The binder covers a surface of a gammaproteobacterial DUF72 domain-containing protein made up of the target's N-terminal strand, the strands nearby and their adjoining loops. The surface offers exposed backbone, nonpolar side chains and acidic groups. All structures and outcomes here are computed, and no statement about binding has been tested by experiment.

Target sequence: MLPHIYIGTGGYADTDLIGTLYPFGTAKEDFLFVYSQHYDTLEINSTFHAPIGQKAFEGMVQKAEGRLNFSVKLHQDFSHQRTATLDQAQLFLNALAPFTAEGLLANLFVQFPTQFERMPLNRRYLAELCQWFADYPLAIEFRHPSWHIPAVFYN

Starting binder sequence: MMRVLRFKFIDRDGNPLYVKVIIDDEGPIHNIILSPDIVEASIRNDPDDPNLYILSIKDKNGNVYSQSFLK

A model of the two together, with the target as the first chain:
């Protein structure tokens, strides 16, 4: 028997959704409410480019009327620059309190760049990153083919 | 730990349709993330192979696409 599966999109304001999901003339402030009537989850990708404050996440929960859970992309400092610190991970998690306090966080995910090859230094970094987020469901998205061997899928 | 699986289908006009599936290493499918032109999606057990799931999607024009993948 399959578990409950959450269906959603990456973002809710894509122009391709206007005229399909959102009737023409729908005010942008109403997009997330309309979205929440049709989907179970939302993947937030804007967190990759810039820190987003707790108030913005509170607003999303309120506009969706508690109907959505959320998948949240880690900031590029964790995945691409790999200059992030434990303190930055803690600040990131603190900002997600509106999701975590209400049981609305589906998962976090980290998307590594194409050049993030499976090698000792990068394996150590991945292990450290996983420790920082150990109490949260974290999904790993690799782009380098070195990670697609049988041992990698289990480690 | 969860894995991200990515799928690509080509619609009738040659445009890509992308699907991201987040799956737990220990079994359950967690999320399906759809590109905007996909209006429905489902995953089911393959009735002919207990090791496979079948992903099915429908685009905005009603066309259906399917692909099997390993559990």
């Amino acid at each position: 028997m399959l578990p409950h599966i959450y269906i959603g999109t990456g973002g809710y304001a894509d122009t391709d959704l206007i005229g399909t999901l959102y009737p023409f003339g729908t005010a942008k402030e109403d997009f997330l409410f309309v979205y929440s009537q049709h989907y179970d989850t939302l993947e937030i990708n804007s967190t990759f480019h810039a820190p987003i404050g707790q108030k913005a996440f509170e607003g999303m929960v309120q506009k969706a009327e508690g109907r959505l859970n959320f998948s949240v992309k880690l900031h590029q400092d964790f995945s691409h620059q790999r200059t992030a610190t434990l303190d930055q991970a803690q600040l990131f998690l603190n900002a997600l309190a509106p999701f975590t306090a209400e049981g609305l966080l589906a998962n976090l995910f980290v998307q590594f760049p194409t050049q993030f090859e499976r090698m000792p230094l990068n394996r150590r970094y991945l292990a450290e990153l996983c420790q920082w987020f150990a109490d949260y469901p974290l999904a790993i998205e690799f782009r380098h083919p070195s990670w697609h061997i049988p041992a990698v899928f289990y480690n | 730990m969860m894995r991200v699986l990515r799928f690509k289908f080509i619609d009738r006009d040659g445009n890509p349709l992308y699907v991201k599936v987040i799956i737990d290493d220990e079994g359950p499918i967690h999320n399906i993330i759809l590109s905007p032109d996909i209006v429905e999606a489902s995953i089911r057990n393959d009735p002919d192979d207990p090791n496979l799931y079948i992903l099915s999607i429908k685009d905005k024009n009603g066309n259906v696409y399917s692909q099997s993948f390993l559990k």

At the start, the binder's third strand pairs with the backbone of target Y6 and G8. Its N-terminal segment pairs with target L138 and I140, and binder K20 forms salt bridges with target E43 and E141. Each trial makes one edit to the working design, the best binder so far, and is judged against it.

In trial 1, I32R scores below the working design. Binder I32 packs against target I5 and I7 and makes backbone hydrogen bonds to target Y6 and G8. The arginine instead hydrogen-bonds to target T41, N69 and N107, and the pose shifts so that binder N31 and I33 pair with target Y6. A charged side chain probably suits the nonpolar site poorly, and the new polar contacts do not appear to compensate.

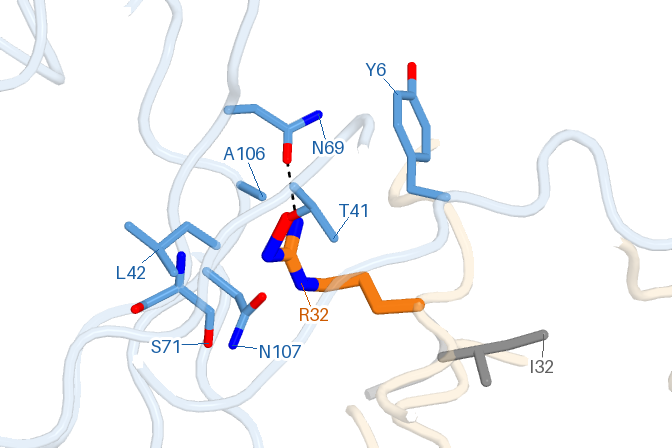
I32R near target Y6, T41, N69 and N107, with the old side chain gray, the new one orange and target residues blue. In every panel, a dashed line is a polar contact in that particular model; some don't hold up in repeat predictions, and the text doesn't count them.

Trial 2 tests H30K, which scores about level with the working design. Histidine and lysine make the same backbone hydrogen bond to target Y6. Because that contact belongs to the main chain, the side chain seems to matter little.

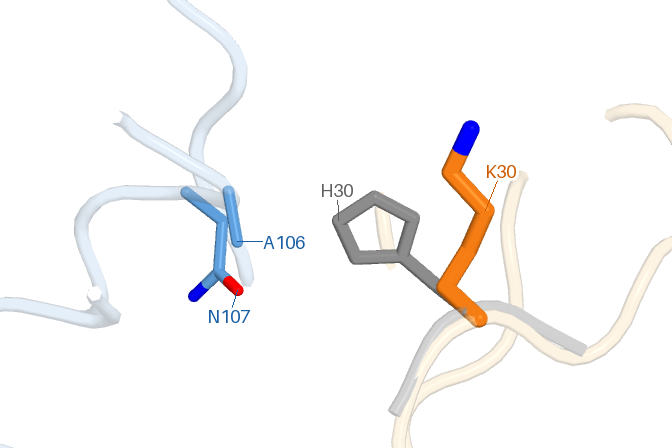
H30K beside target A106 and N107.

L34T, in trial 3, is expected to be a weaker binder. Binder L34 lies in the loop after the third strand, resting on target I7 and hydrogen-bonding to the backbone of target G8. Threonine is shorter, more polar and branched next to the backbone, any of which could disturb this arrangement. The variant has no reliably modelled pose, so its contacts cannot be read.

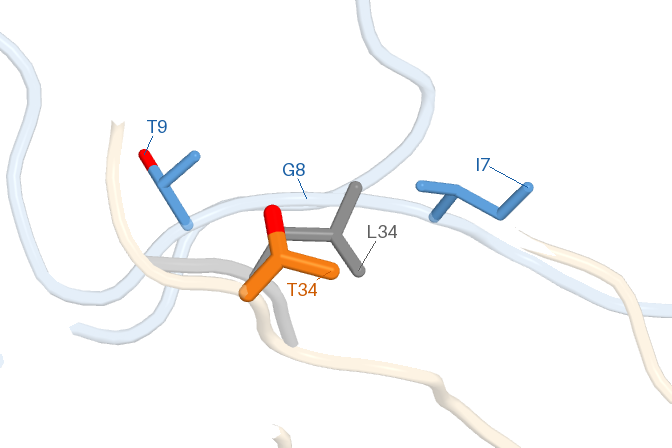
L34T with target I7, G8 and T9.

With V4H, trial 4 scores far below the working design. Binder V4, in the first strand, fits against target A139, I140 and E141 and pairs with the I140 backbone. The placement of the histidine variant is uncertain. A plausible explanation is that a larger, polar ring does not fit where the two chains lie this close.

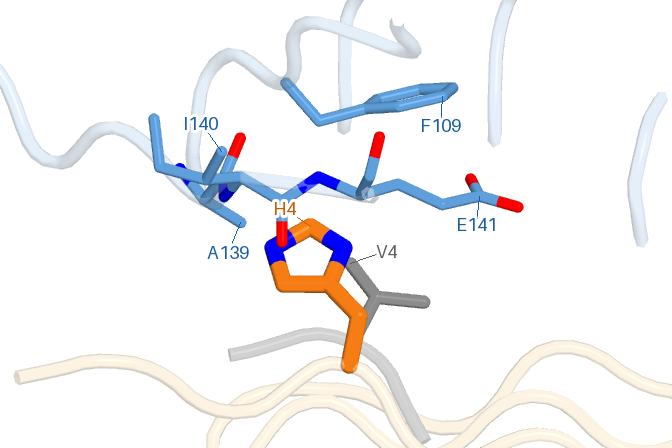
V4H laid onto the earlier design's pose, with target F109, A139, I140 and E141.

Trial 5 makes K20M and yields what is expected to be a weaker binder. Methionine at this second-strand position still touches target E43 and reaches target F109, but it cannot form the lysine's salt bridges to target E43 and E141. Binder R3 and R6 also lose packing against target F153 and R143, respectively. Pairing with the glutamates appears to be worth more than the added nonpolar contact.

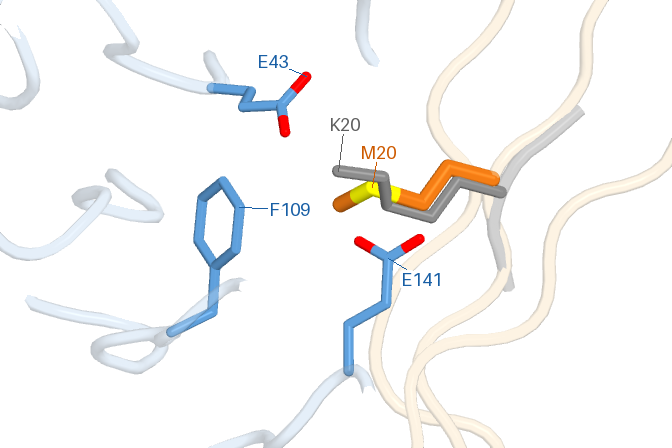
K20M among target E43, F109 and E141.

In trial 6, P28R scores above the working design and is carried forward. The proline, in the binder's third strand, rests on target P3, whereas the arginine has no lasting contact with the target. Elsewhere, binder I22 now meets target A139 and binder I43 meets target L2. The benefit is probably indirect: proline restricts the backbone and lacks an amide hydrogen, so replacing it may let the strand and its neighbours settle better.

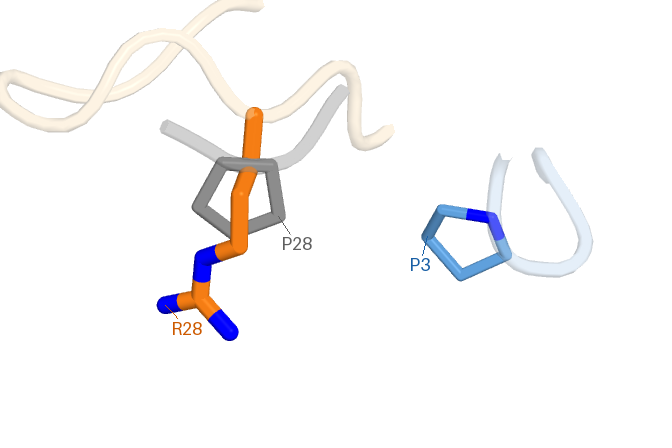
P28R next to target P3.

K20H scores far below the working design in trial 7. The lysine it replaces forms salt bridges with target E43 and E141, and the variant cannot be placed with confidence. Histidine is shorter and mostly uncharged at neutral pH. Together with K20M, this suggests that the acidic site needs a positive charge on a long side chain.

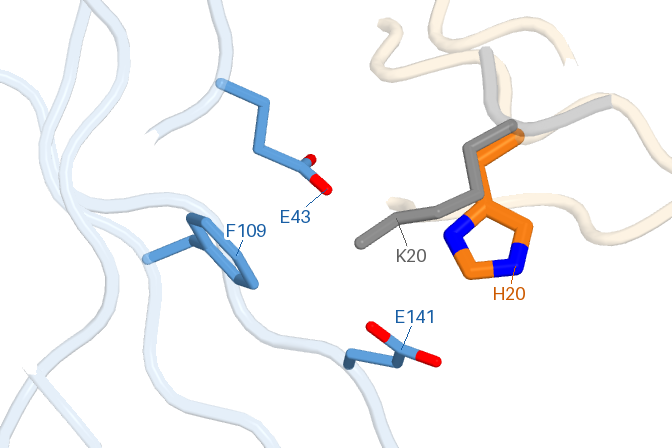
K20H laid onto the earlier design's pose, with target E43, F109 and E141.

Trial 8 introduces I29Y, and the variant is expected to be a weaker binder. Binder I29 packs against target I5, while the tyrosine lies against target Y6. Binder N31 switches its hydrogen bond from target N107 to T41, binder I22 leaves target A139, and binder P36 leaves target D14. The ring may be too bulky for the isoleucine's place, unsettling contacts some distance away.

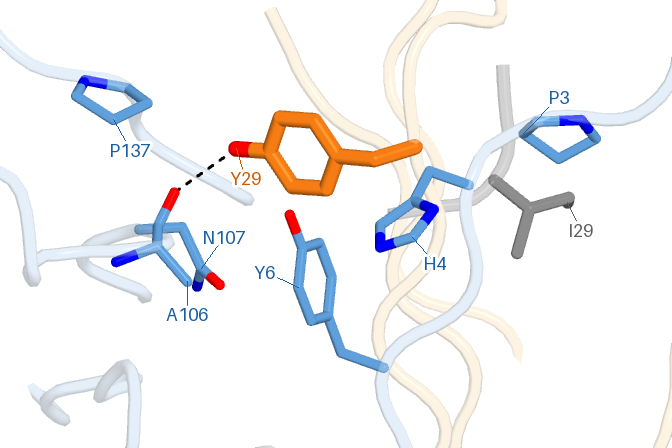
I29Y with the old binder laid onto the new pose, near target P3, H4, Y6 and N107.

For M2K, trial 9 scores far below the working design. Binder M2 lies across target N107, P137, L138 and A139. Lysine keeps the backbone pairing with target L138 and I140 and adds a hydrogen bond to the backbone of target A106, but it packs only against A139, and the pose shifts. Although similar in length to methionine, it ends in a charge that is probably ill suited to this largely nonpolar patch.

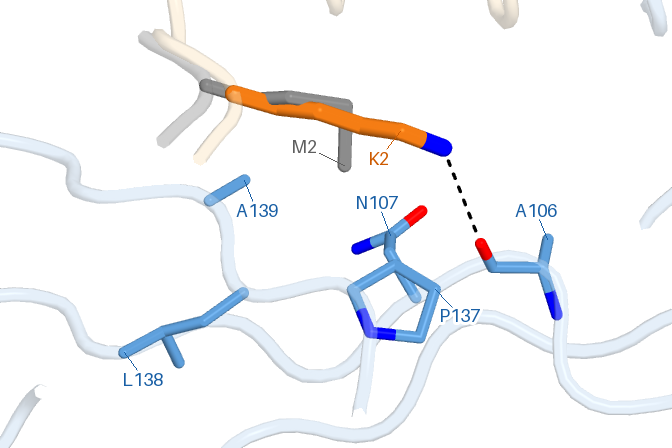
M2K with target A106, N107, P137, L138 and A139.

V4A leaves the score essentially unchanged in trial 10, and valine stays. Alanine preserves the backbone bond to target I140 and the contact with target E141 but no longer packs against target A139 or I140. Binder R6 also loses its salt bridge to target E141, at no evident cost. Set beside V4H, the result suggests that this position tolerates a smaller side chain much better than a larger, polar one.

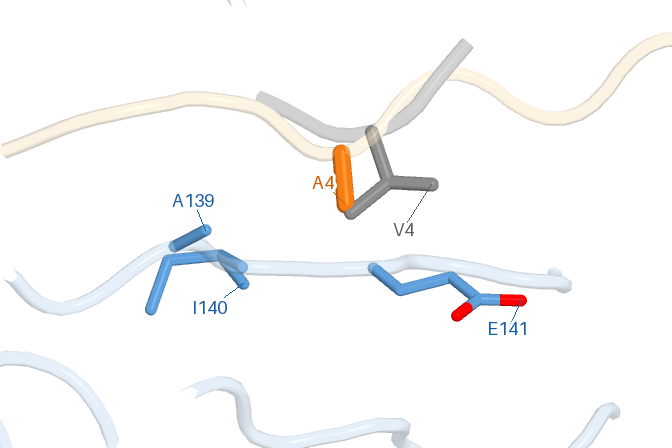
V4A against target A139, I140 and E141.

Trial 11 tests N31A, which is expected to be a stronger binder and becomes the working design. The asparagine, in the middle of the binder's third strand, hydrogen-bonds to target N107. Alanine gives up that bond and packs against target Y6. A polar group must shed water to enter an interface, and here the hydrogen bond may not repay that cost as well as a simple nonpolar contact does.

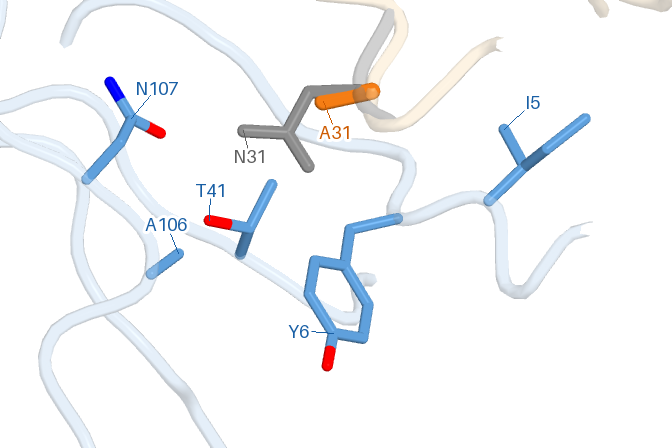
N31A near target Y6, T41, A106 and N107.

In trial 12, L5D scores on a par with the working design and is not kept. Neither side chain at this first-strand position is in sustained contact with the target, which probably explains why a new charge is tolerated. Binder H30 gains contacts with target Y6 and the backbone of target A106, without a clear benefit.

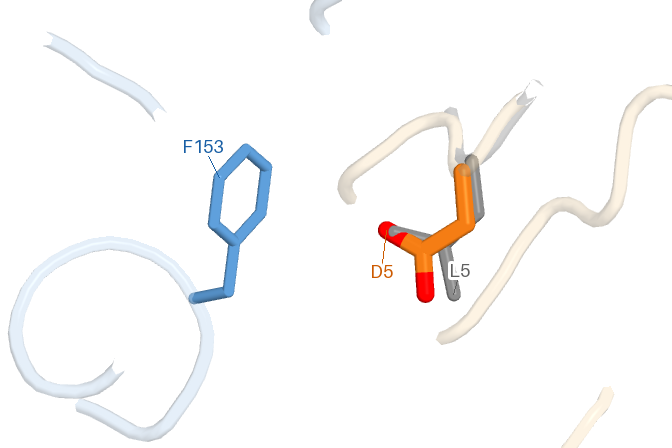
L5D in the vicinity of target F153.

M2S, in trial 13, is expected to be a much weaker binder. Serine keeps contact with target A139 and the backbone bond to target I140, but it loses the methionine's packing against target N107 and P137 and the pairing with target L138. Binder H30 picks up a contact with target Y6. With both a long charged residue and a short polar one faring badly, position 2 appears to need length and nonpolar character together.

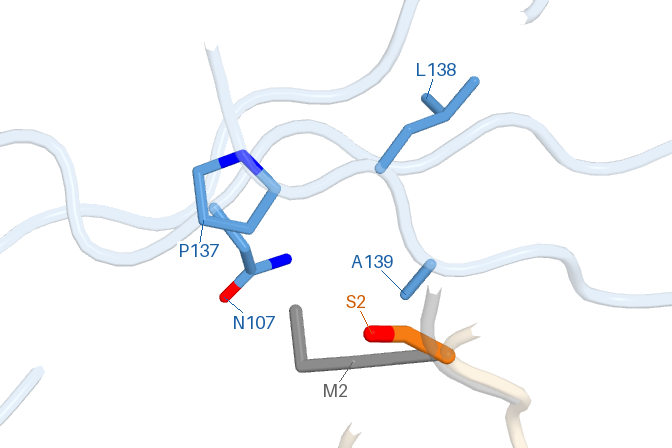
M2S with target N107, P137, L138 and A139.

Trial 14 makes I38V, with no appreciable change in score, and the working design stands. Binder I38 sits in a loop and only grazes target Y39, and the shorter valine makes no consistent contact. Binder I32 gains packing against target I7. Trimming a side chain at the rim of the interface seems to cost little.

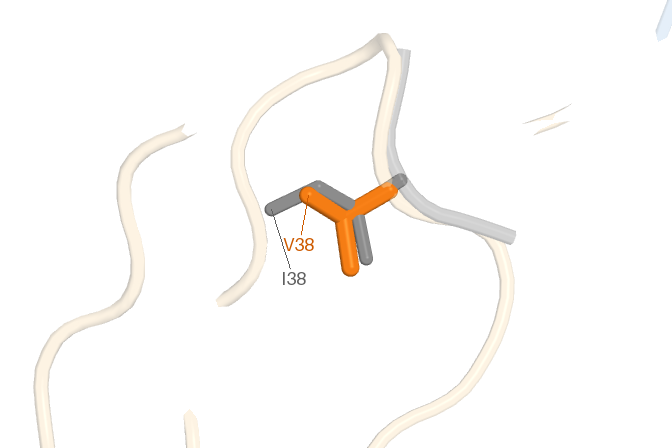
I38V, with no target residue close enough to be drawn.

With I29L, trial 15 roughly matches the working design, so isoleucine is retained. Leucine keeps the contact with target I5 and also reaches target L2. Binder H30 gains contacts with target Y6 and A106, while binder I33 loses packing against target G8 and binder L34 against target I7. The gains and losses may cancel. Unlike tyrosine, an aliphatic residue of the same size appears to fit here.

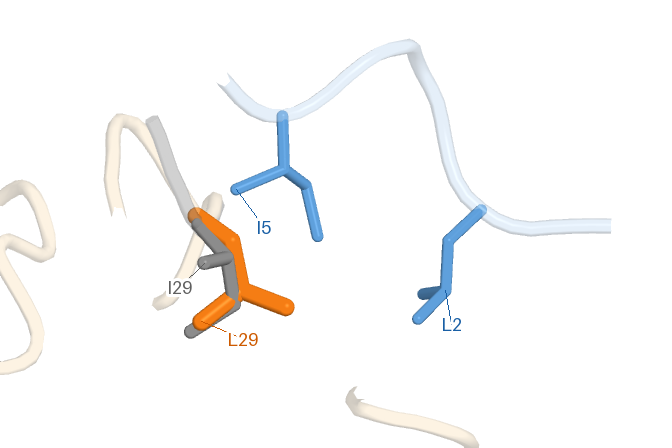
I29L beside target L2 and I5.

In trial 16, L34V scores below the working design. Valine holds the backbone bond to target G8 but does not reach target I7. Binder D37 also moves away from the like charge of target D16, without rescuing the result. Valine and threonine are both shorter than leucine and branched next to the backbone, so shape seems a likelier common cause than polarity. The lost I7 contact may not be the whole explanation, since it also disappears with I29L at no net cost.

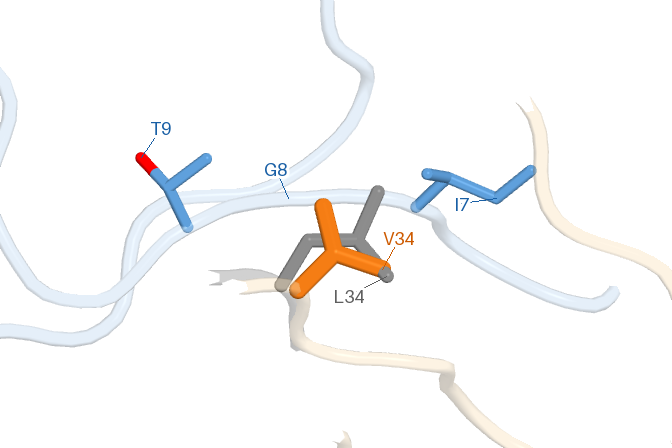
L34V with target I7, G8 and T9.

A31V scores above the working design in trial 17 and is adopted. Alanine packs against target Y6, whereas valine packs against target I7 and pairs with the backbone of target Y6 and G8. The pose shifts, with the strand sliding by one residue so that binder V31 takes over the former role of binder I32. Binder R28 now rests on target Y6, and binder I29 meets target P3 and pairs with target H4. Binder M1 leaves target I140, and binder M2 loses its backbone bonds to target L138 and I140. Valine's preference for strands and its nonpolar surface probably favor the new alignment enough to outweigh these losses.

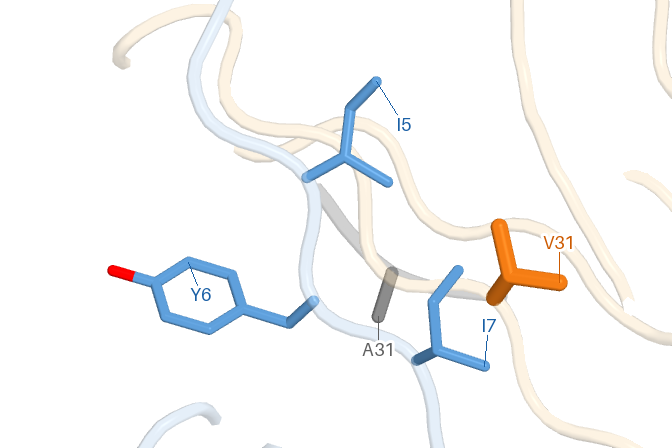
A31V along target I5, Y6 and I7.

Trial 18 tests I32S, which scores about the same as the working design and is not carried forward. In the shifted pose, binder I32 lies against target T9 and E43, a more polar setting than it had in trial 1. Serine loses the T9 contact but stays against E43 and hydrogen-bonds to it, while binder R6 gains packing against target R143. The hydrogen bond plausibly offsets the lost bulk.

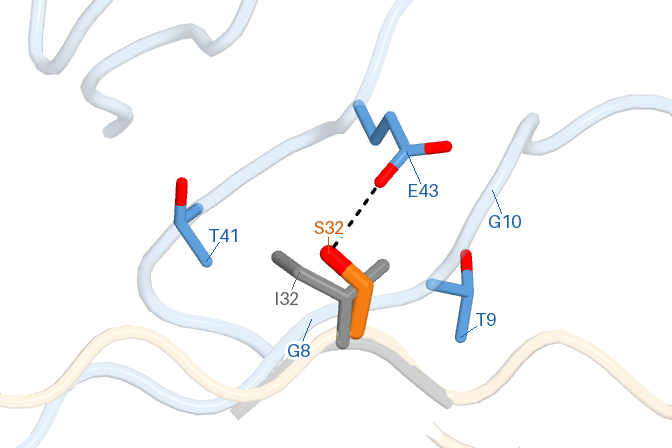
I32S near target G8, T9, G10 and E43.

The best design overall is the one from trial 17. It carries P28R+N31V relative to the start, with valine reached by way of alanine. It scores far above the starting design, and its interface is predicted with confidence.

Final binder sequence: MMRVLRFKFIDRDGNPLYVKVIIDDEGRIHVIILSPDIVEASIRNDPDDPNLYILSIKDKNGNVYSQSFLK

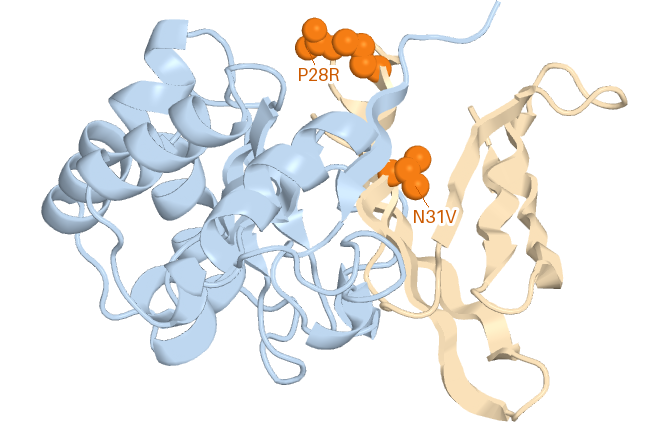
The final complex, with the target pale blue, the binder pale orange and the side chains that differ from the start as orange spheres.

Against this target, the predictions favor a binder strand that pairs along the target's N-terminal backbone, with binder I29, V31 and I33 bonding to target H4, Y6, G8 and G10. Position 31 does best with a nonpolar, strand-forming residue, valine ahead of alanine and alanine ahead of asparagine. Position 28 does better with arginine than with proline. In the final alignment, position 32 faces target T9 and E43 and accepts either isoleucine or serine.

Away from that strand, the predictions favor lysine at binder position 20 to pair with target E43 and E141, a long nonpolar side chain at position 2 to cover target N107, P137 and A139, and a small nonpolar one at position 4. These preferences come from the earlier pose, but the side-chain contacts largely persist in the final one. That earlier pose also favors an aliphatic residue at position 29 and leucine at 34, and tolerates the changes tried at 5, 30 and 38.

The edits to avoid are those that remove the charge at position 20, put a polar or charged residue at 2, bring a bulky ring to 4 or 29, or place a short branched residue at 34. Arginine is also disfavored where the binder strand faces target I5 and I7.